# Shaping a nanobody against citrate lyase acyl carrier protein

A phenylalanine lies in a strand of the target, a bacterial citrate lyase acyl carrier protein, with isoleucines and polar residues sharing the surrounding surface. The binder facing it is a nanobody. All structures and binding outcomes here come from computation, and none has been measured.

Target sequence: MEILNNAIAGTLESSDAQVQVFPQKGELNIHVESSVMNQYGRQIKLTAENTLKQLGVTEGKLIIIDKGALECTLKARIECAVFRSCGQSETNIPWEVL

Starting nanobody: QVQLQESGGGLVQPGGSLRLSCAASGRISSNTNDSWFRQAPGKEREFVAVAIRAIGRNFYADSVQGRFTVSRDDAKNTVYLQMNSLKPEDTAVYYCAITDIRSSSRWRTYWGQGTQVTVSA

In silico complex, binder last:
């Protein structure tokens, strides 16, 4: 899959993560902000890298704002953000999904 | 509906500076991601910068890190991109994109029409 548009998934609430994706050529850049960064930051980034590899994403900018999400929650938010970014207009779709 | 209009583009010499403005009309919440993209002739649109208001942090493409600054004036409902130390490679049409985050699960991105920046000797 390819990140072609800005997209967001998830929230900034406790036990969630907000994943924001932006088109960017030449590399895959993942930035993590986490309320548990010292303890779990490496694990969060590894989960993100593995999820993106499974989706076949090789380029883009991801900003992950984690509020203590479970691994399965983080994976689902990354997948959703990437799906939303794949060439669809952002008009009204986020208001009607989920 | 929210409409965005970019301005402040133009012709500038290498090493020069420009400040782009993105004026928003219409209702935008207090929680936004304010971003800039650019598209050079014959190239795909690329990320330049984003300000994420929820965490008070700004992020930049590696190619502009340290040279460009994104900011907002809430009173004027306007987003800025300060571009310093401009290079010919920065020549592009620059687009403002504001994501209005209305609730924990509802958001929408608005795009401007673009403003031309040309950096040449």
């Amino acid at each position: 899959m390819e990140i072609l548009n800005n997209a967001i998934a998830g929230t900034l609430e406790s036990s969630d993560a907000q994943v924001q994706v932006f088109p960017q050529k030449g590399e895959l850049n993942i930035h993590v902000e986490s309320s548990v960064m010292n303890q779990y930051g490496r694990q969060i980034k590894l989960t993100a890298e593995n999820t993106l590899k499974q989706l076949g994403v090789t380029e883009g900018k991801l900003i992950i704002i984690d509020k203590g999400a479970l691994e399965c929650t983080l994976k689902a938010r990354i997948e959703c953000a990437v799906f939303r970014s794949c060439g669809q207009s952002e008009t009204n779709i986020p208001w009607e999904v989920l | 509906q929210v409409q965005l209009q970019e301005s402040g583009g133009g012709l500038v010499q290498p090493g020069g500076s420009l400040r782009l403005s993105c004026a928003a009309s219409g209702r935008i919440s207090s929680n936004t991601n304010d971003s800039w993209f650019r598209q050079a002739p014959g190239k795909e649109r690329e990320f330049v910068a984003v300000a994420i208001r929820a965490i008070g942090r700004n992020f930049y493409a590696d190619s502009v890190q340290g040279r460009f600054t994104v900011s907002r004036d809430d009173a004027k409902n306007t987003v800025y991109l300060q571009m310093n130390s401009l290079k010919p490679e920065d020549t592009a049409v620059y687009y403002c994109a504001i994501t209005d985050i209305r609730s924990s699960s509802r958001w929408r991105t608005y795009w401007g029409q673009g403003t031309q920046v040309t950096v040449s000797a």

Numbering runs sequentially along each chain, with no antibody scheme applied. The phenylalanine is target F22, and binder F47 and V50 rest on it at the start. Each trial makes substitutions in the parent, the best design so far, and is compared with it.

## N58T+W107Y

Does N58T+W107Y disrupt the binder's association with the target?

Prediction: No, association is promoted, and this becomes the parent. In CDR3, tyrosine keeps the tryptophan's packing on target A7 and I8 and its hydrogen bond to the I8 backbone, giving up target R84. Binder position 58, in CDR2, has no lasting contact either way. A smaller aromatic ring seems sufficient, but neither substitution can be credited alone.

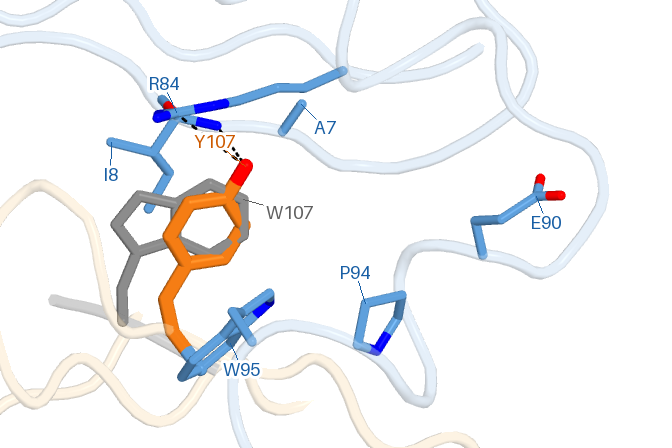
W107Y beside target A7, I8 and R84, with the old side chain gray, the new one orange and target residues blue. Each close-up shows one of several predicted models, with close polar atoms joined by dashes; the discussion ignores those that don't recur across predictions.

## F59D

Is F59D a gain or a loss for binding, in your view?

Prediction: Seemingly a loss, so the parent stays. The CDR2 phenylalanine lies against target H31 and I63. Aspartate keeps I63 and forms a salt bridge with target K61, while binder R57 takes up H31. The charge pair apparently cannot replace a broad ring.

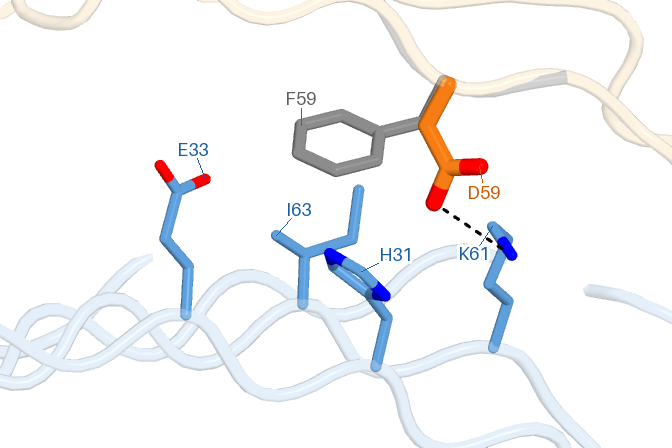
F59D with target H31, K61 and I63.

## F59L

Is it correct that F59L outperforms the parent?

Prediction: Incorrect; it underperforms badly and is dropped. With leucine replacing the ring on target H31 and I63, the binder has no reliable modelled placement. Leucine is hydrophobic too, so the flat shape of phenylalanine probably matters.

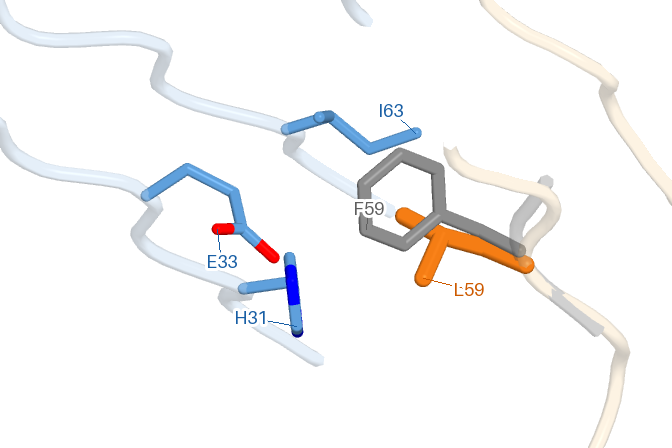
F59L with target H31, E33 and I63.

## Y107V

What is the net effect of Y107V on binding?

Prediction: A large net loss, so tyrosine remains. Valine still meets target I8 but loses A7 and the hydrogen bond to the I8 backbone. Tryptophan and tyrosine both offer reach and a polar group, and the short, nonpolar valine likely suffers from having neither.

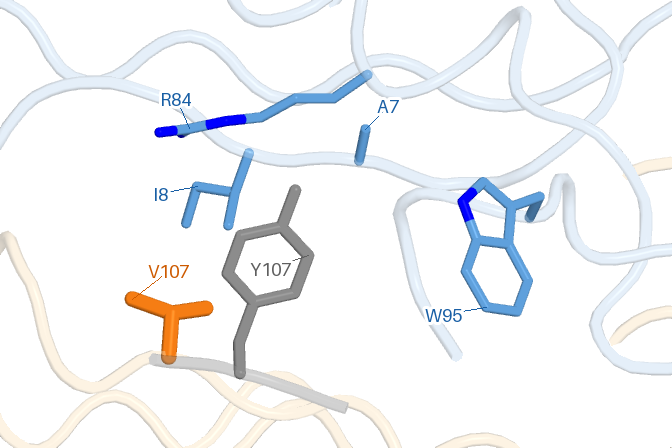
Y107V with target A7, I8 and R84.

## N33L+F59K

Claim: N33L+F59K binds better than the parent. Agree or disagree?

Prediction: Disagree; it binds far worse and is discarded. No trustworthy arrangement of the complex emerges. Leucine in CDR1 cannot make the asparagine's hydrogen bond to target Q20, and lysine replaces the ring on target H31 and I63 with a flexible, charged chain. Either could be responsible.

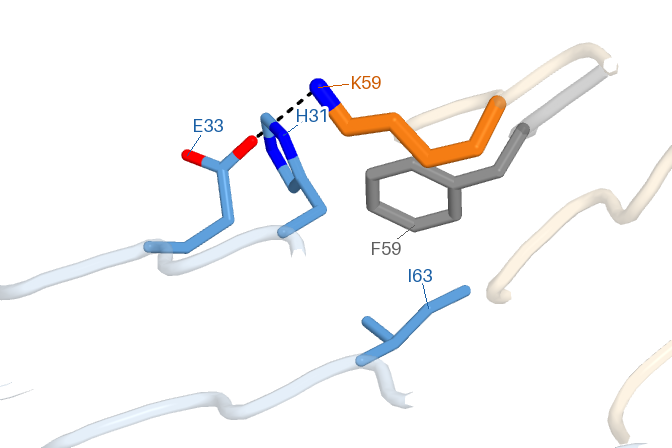
F59K with target H31, E33 and I63.

## R53I+R57K

Does R53I+R57K disrupt association with the target?

Prediction: No, association is promoted, and both substitutions carry forward. In CDR2, lysine preserves the arginine's salt bridge to target E33, and position 53 makes no persistent contact before or after. The binder shifts: its F47 backbone bonds to that of target P23, its D100 and R102 reach target W95, and its I101 leaves target I8. The new seating may explain the gain, though which substitution causes it is unclear.

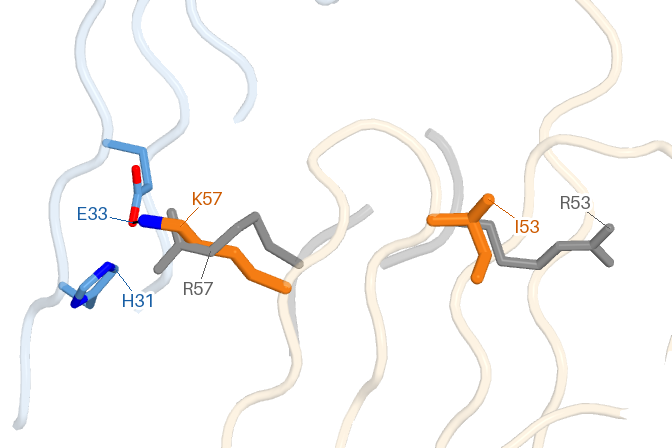
R57K and R53I with target H31 and E33.

## T32I

Would you call T32I a gain or a loss for binding?

Prediction: Seemingly a large gain, making this the parent. The CDR1 threonine has no stable contact, and isoleucine only grazes target I8, Q18 and Q20. The binder also resettles. Its N33 packs on target F22, its S35 hydrogen-bonds to target N6, and its R45 bonds to the target L4 backbone. Some contacts go, including binder F37 on target F22 and the backbone bond to target P23. The benefit probably comes more from this repositioning than from isoleucine's own touch.

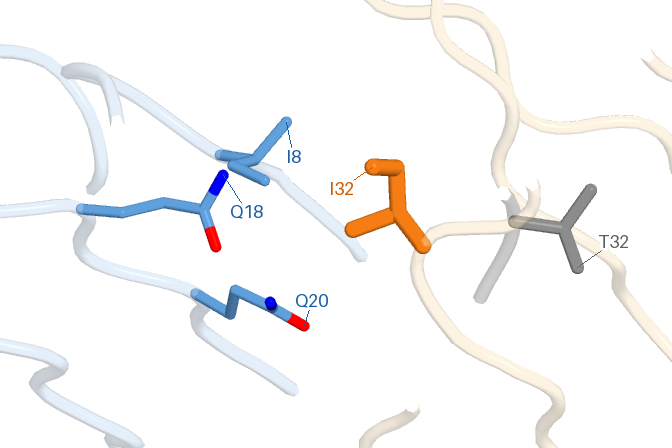
T32I with target I8, Q18 and Q20.

## R106E

Is it correct that R106E outperforms the parent?

Prediction: Incorrect; performance is on par, and the parent stands. Neither side chain at this CDR3 position engages the target consistently, which may be why reversing the charge is tolerated. Hydrogen bonds from binder R45 to target L4 and binder Y107 to target Q18 disappear without evident cost.

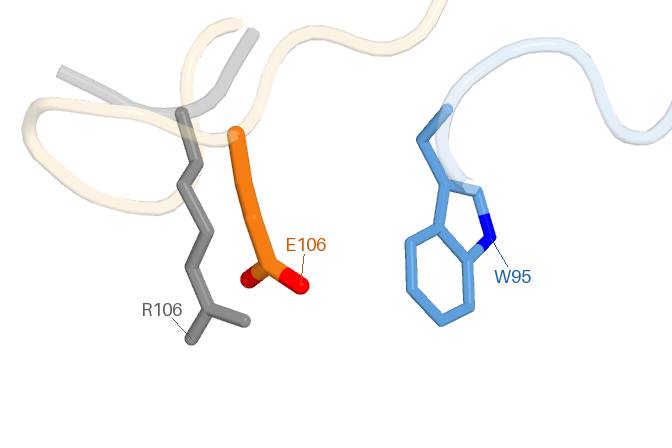
R106E with target W95.

## N33D+K57R

What is the net effect of N33D+K57R on binding?

Prediction: A large net loss, and neither is kept. Aspartate merely brushes target Q20, losing the asparagine's hydrogen bond there and its packing on target F22. Arginine retains the salt bridge to target E33 and adds a hydrogen bond to target H31. The binder moves, breaking its S35 bond to target N6 and its R45 bond to target L4. A charge beside F22 is a plausible culprit, but this pair does not isolate it.

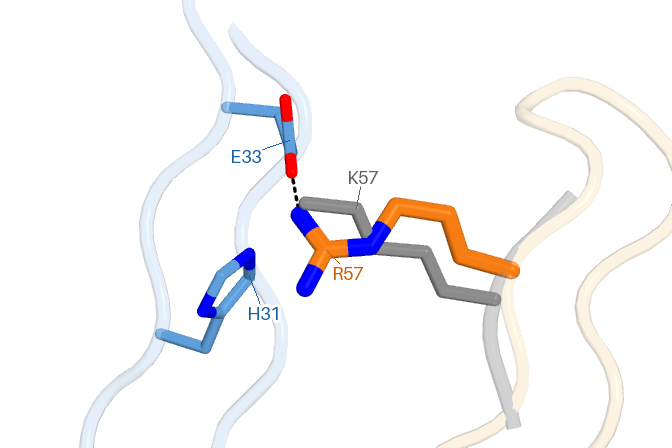
K57R with target H31 and E33.

## I55G

Claim: I55G binds better than the parent. Agree or disagree?

Prediction: Disagree; it binds much worse, so isoleucine stays. This CDR2 side chain rests on target E33 and I65, and without it the model cannot place the binder convincingly. Glycine removes hydrophobic cover and may also loosen the loop.

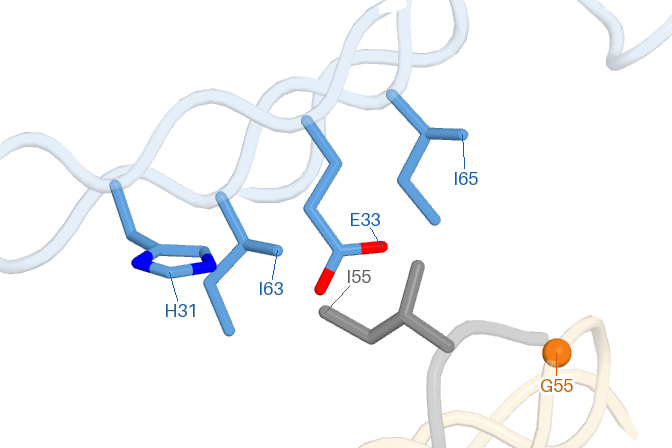
I55G with target E33, I63 and I65.

## I32Q+Y107N

Does I32Q+Y107N disrupt association with the target?

Prediction: Yes, association is severely disrupted, and the parent is retained. Glutamine loses the isoleucine's light contacts. In this parent, Y107 packs on target I8 and hydrogen-bonds to target Q18 and the G10 backbone, whereas asparagine only skims I8. The binder shifts as well. Both substitutions withdraw nonpolar surface from around I8, so they may share the blame.

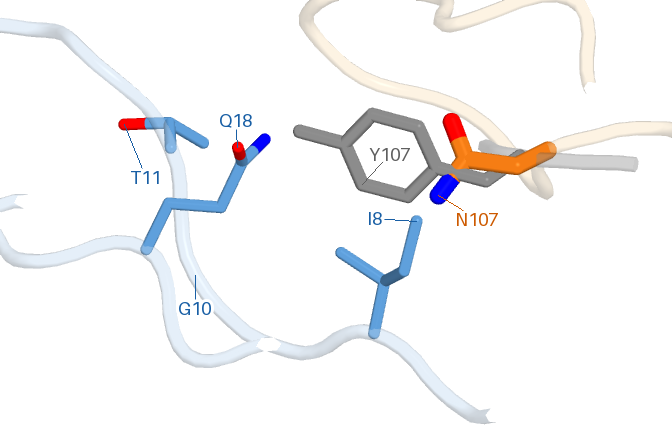
Y107N with target I8, G10 and Q18.

## T109D

Is T109D a gain or a loss for binding?

Prediction: Seemingly a loss, so it is set aside. Both side chains at this CDR3 position make only slight contact with target N6. Elsewhere, binder N33 leaves target F22, and binder S35 and R45 lose their bonds to target N6 and L4. The added charge may unsettle that region, though its own contacts do not explain the result.

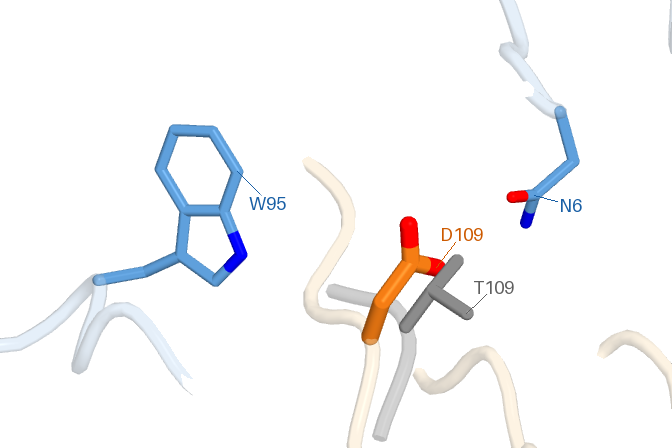
T109D with target N6 and W95.

## F59P+A97Q

Is it correct that F59P+A97Q outperforms the parent?

Prediction: Incorrect; it falls far short and is dropped. Proline keeps target H31 and I63 but loses the phenylalanine's contact with target K61. Glutamine, at the base of CDR3, hydrogen-bonds to target N6, which alanine hardly reaches. However, the binder shifts and its S35 loses its own bond to N6. The missing ring, proline's backbone constraint or glutamine's bulk could each contribute.

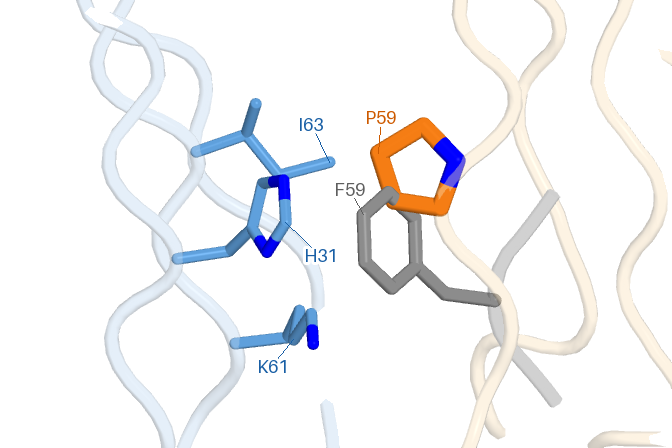
F59P with target H31, K61 and I63.

## A54V

What is the net effect of A54V on binding?

Prediction: Essentially no net effect, so the parent is unchanged. The CDR2 alanine lightly touches target L12 and I65, while valine packs properly on L12. There appears to be room for a larger hydrophobic group, but little reward.

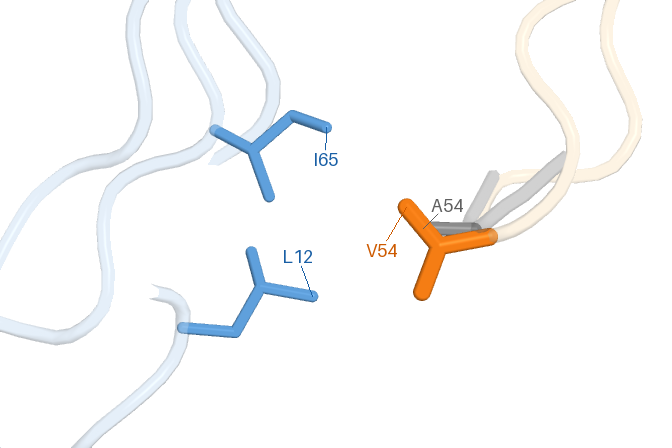
A54V with target L12 and I65.

## N33Q

Claim: N33Q binds better than the parent. Agree or disagree?

Prediction: Disagree; it binds far worse, so asparagine stays. Glutamine still hydrogen-bonds to target Q20 but no longer packs on target F22. The binder slides, and its S35 and R45 lose their bonds to target N6 and L4. The amide is conserved, which suggests that one extra methylene is enough to spoil the fit.

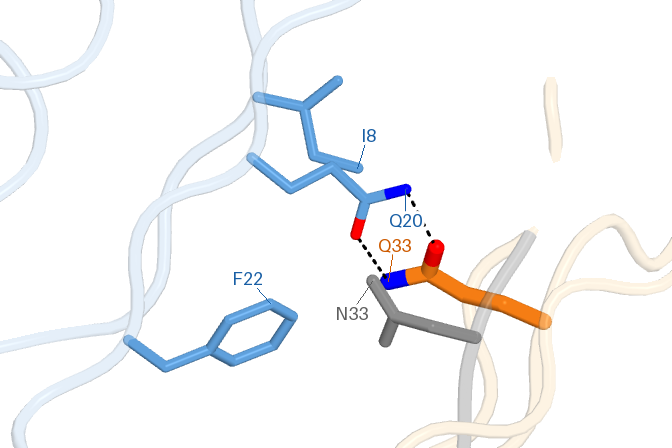
N33Q with target I8, Q20 and F22.

## I55N+F59Y

Does I55N+F59Y disrupt association with the target?

Prediction: Yes, association is disrupted, and the pair is not adopted. Asparagine keeps the packing on target E33 and I65 and adds a hydrogen bond to E33. Tyrosine holds target H31 and I63 but not K61. The binder moves, losing its N33 packing on target F22 and its S35 and R45 bonds. Added polarity may suit this isoleucine-rich patch poorly, although neither substitution is tested alone.

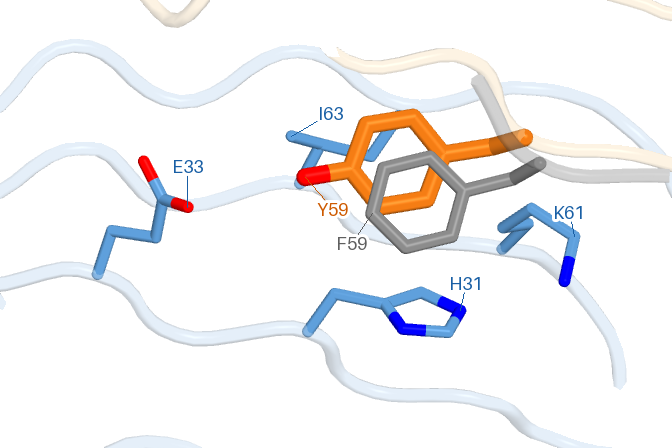
F59Y with target H31, K61 and I63.

## S30D

Would you call S30D a gain or a loss for binding?

Prediction: Seemingly neither; a wash, and the parent stays. Neither serine nor aspartate at this CDR1 position maintains a target contact, which probably explains the tolerance. Binder Q39 gains packing on target W95 with no clear benefit.

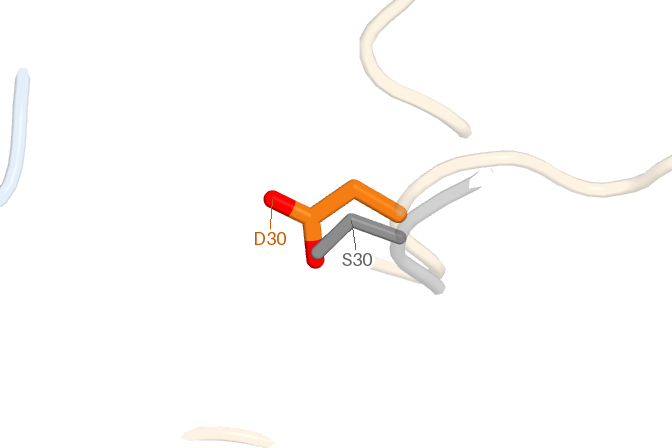
S30D, with no target residue near enough to be drawn.

## What this target wants from a binder

The best design overall carries T32I+R53I+R57K+N58T+W107Y. It is predicted to bind far better than the start, with a confidently modelled interface.

Best design: QVQLQESGGGLVQPGGSLRLSCAASGRISSNINDSWFRQAPGKEREFVAVAIIAIGKTFYADSVQGRFTVSRDDAKNTVYLQMNSLKPEDTAVYYCAITDIRSSSRYRTYWGQGTQVTVSA

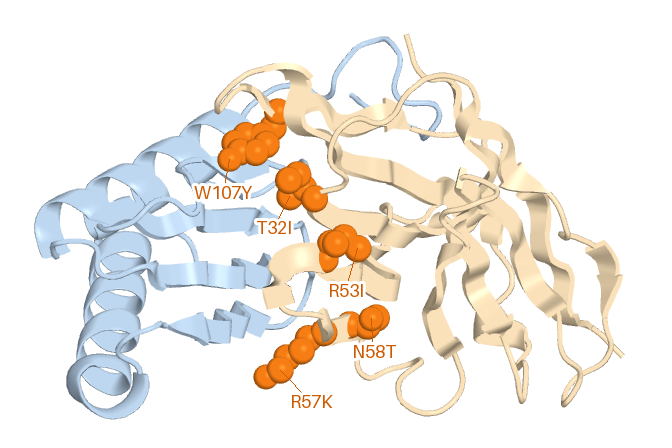
The whole final complex, with the target pale blue, the binder pale orange and side chains that differ from the start as orange spheres.

The predictions favor nonpolar cover over the target's strands. Binder F47, V50 and I52 gather on target F22, though they are never varied. Phenylalanine is preferred at binder 59, across target H31, K61 and I63, and isoleucine at binder 55, on target I65. Binder 107 favors an aromatic side chain that can both pack on target I8 and donate a hydrogen bond. Isoleucine at binder 32 gives a large predicted gain despite minimal contact.

Among polar positions, the predictions favor asparagine at binder 33, between target Q20 and F22, and a positive charge at binder 57, facing target E33. In the best design, binder E44 also pairs with target K25, and binder S35 and R45 bond to target N6 and L4.

They disfavor shrinking binder 55, 59 or 107, lengthening 33, and placing aspartate at 59 or 109. Binder 30, 54 and 106 tolerate the substitutions tried without improving. A new hydrogen bond or salt bridge is not enough for a predicted gain when existing packing is given up.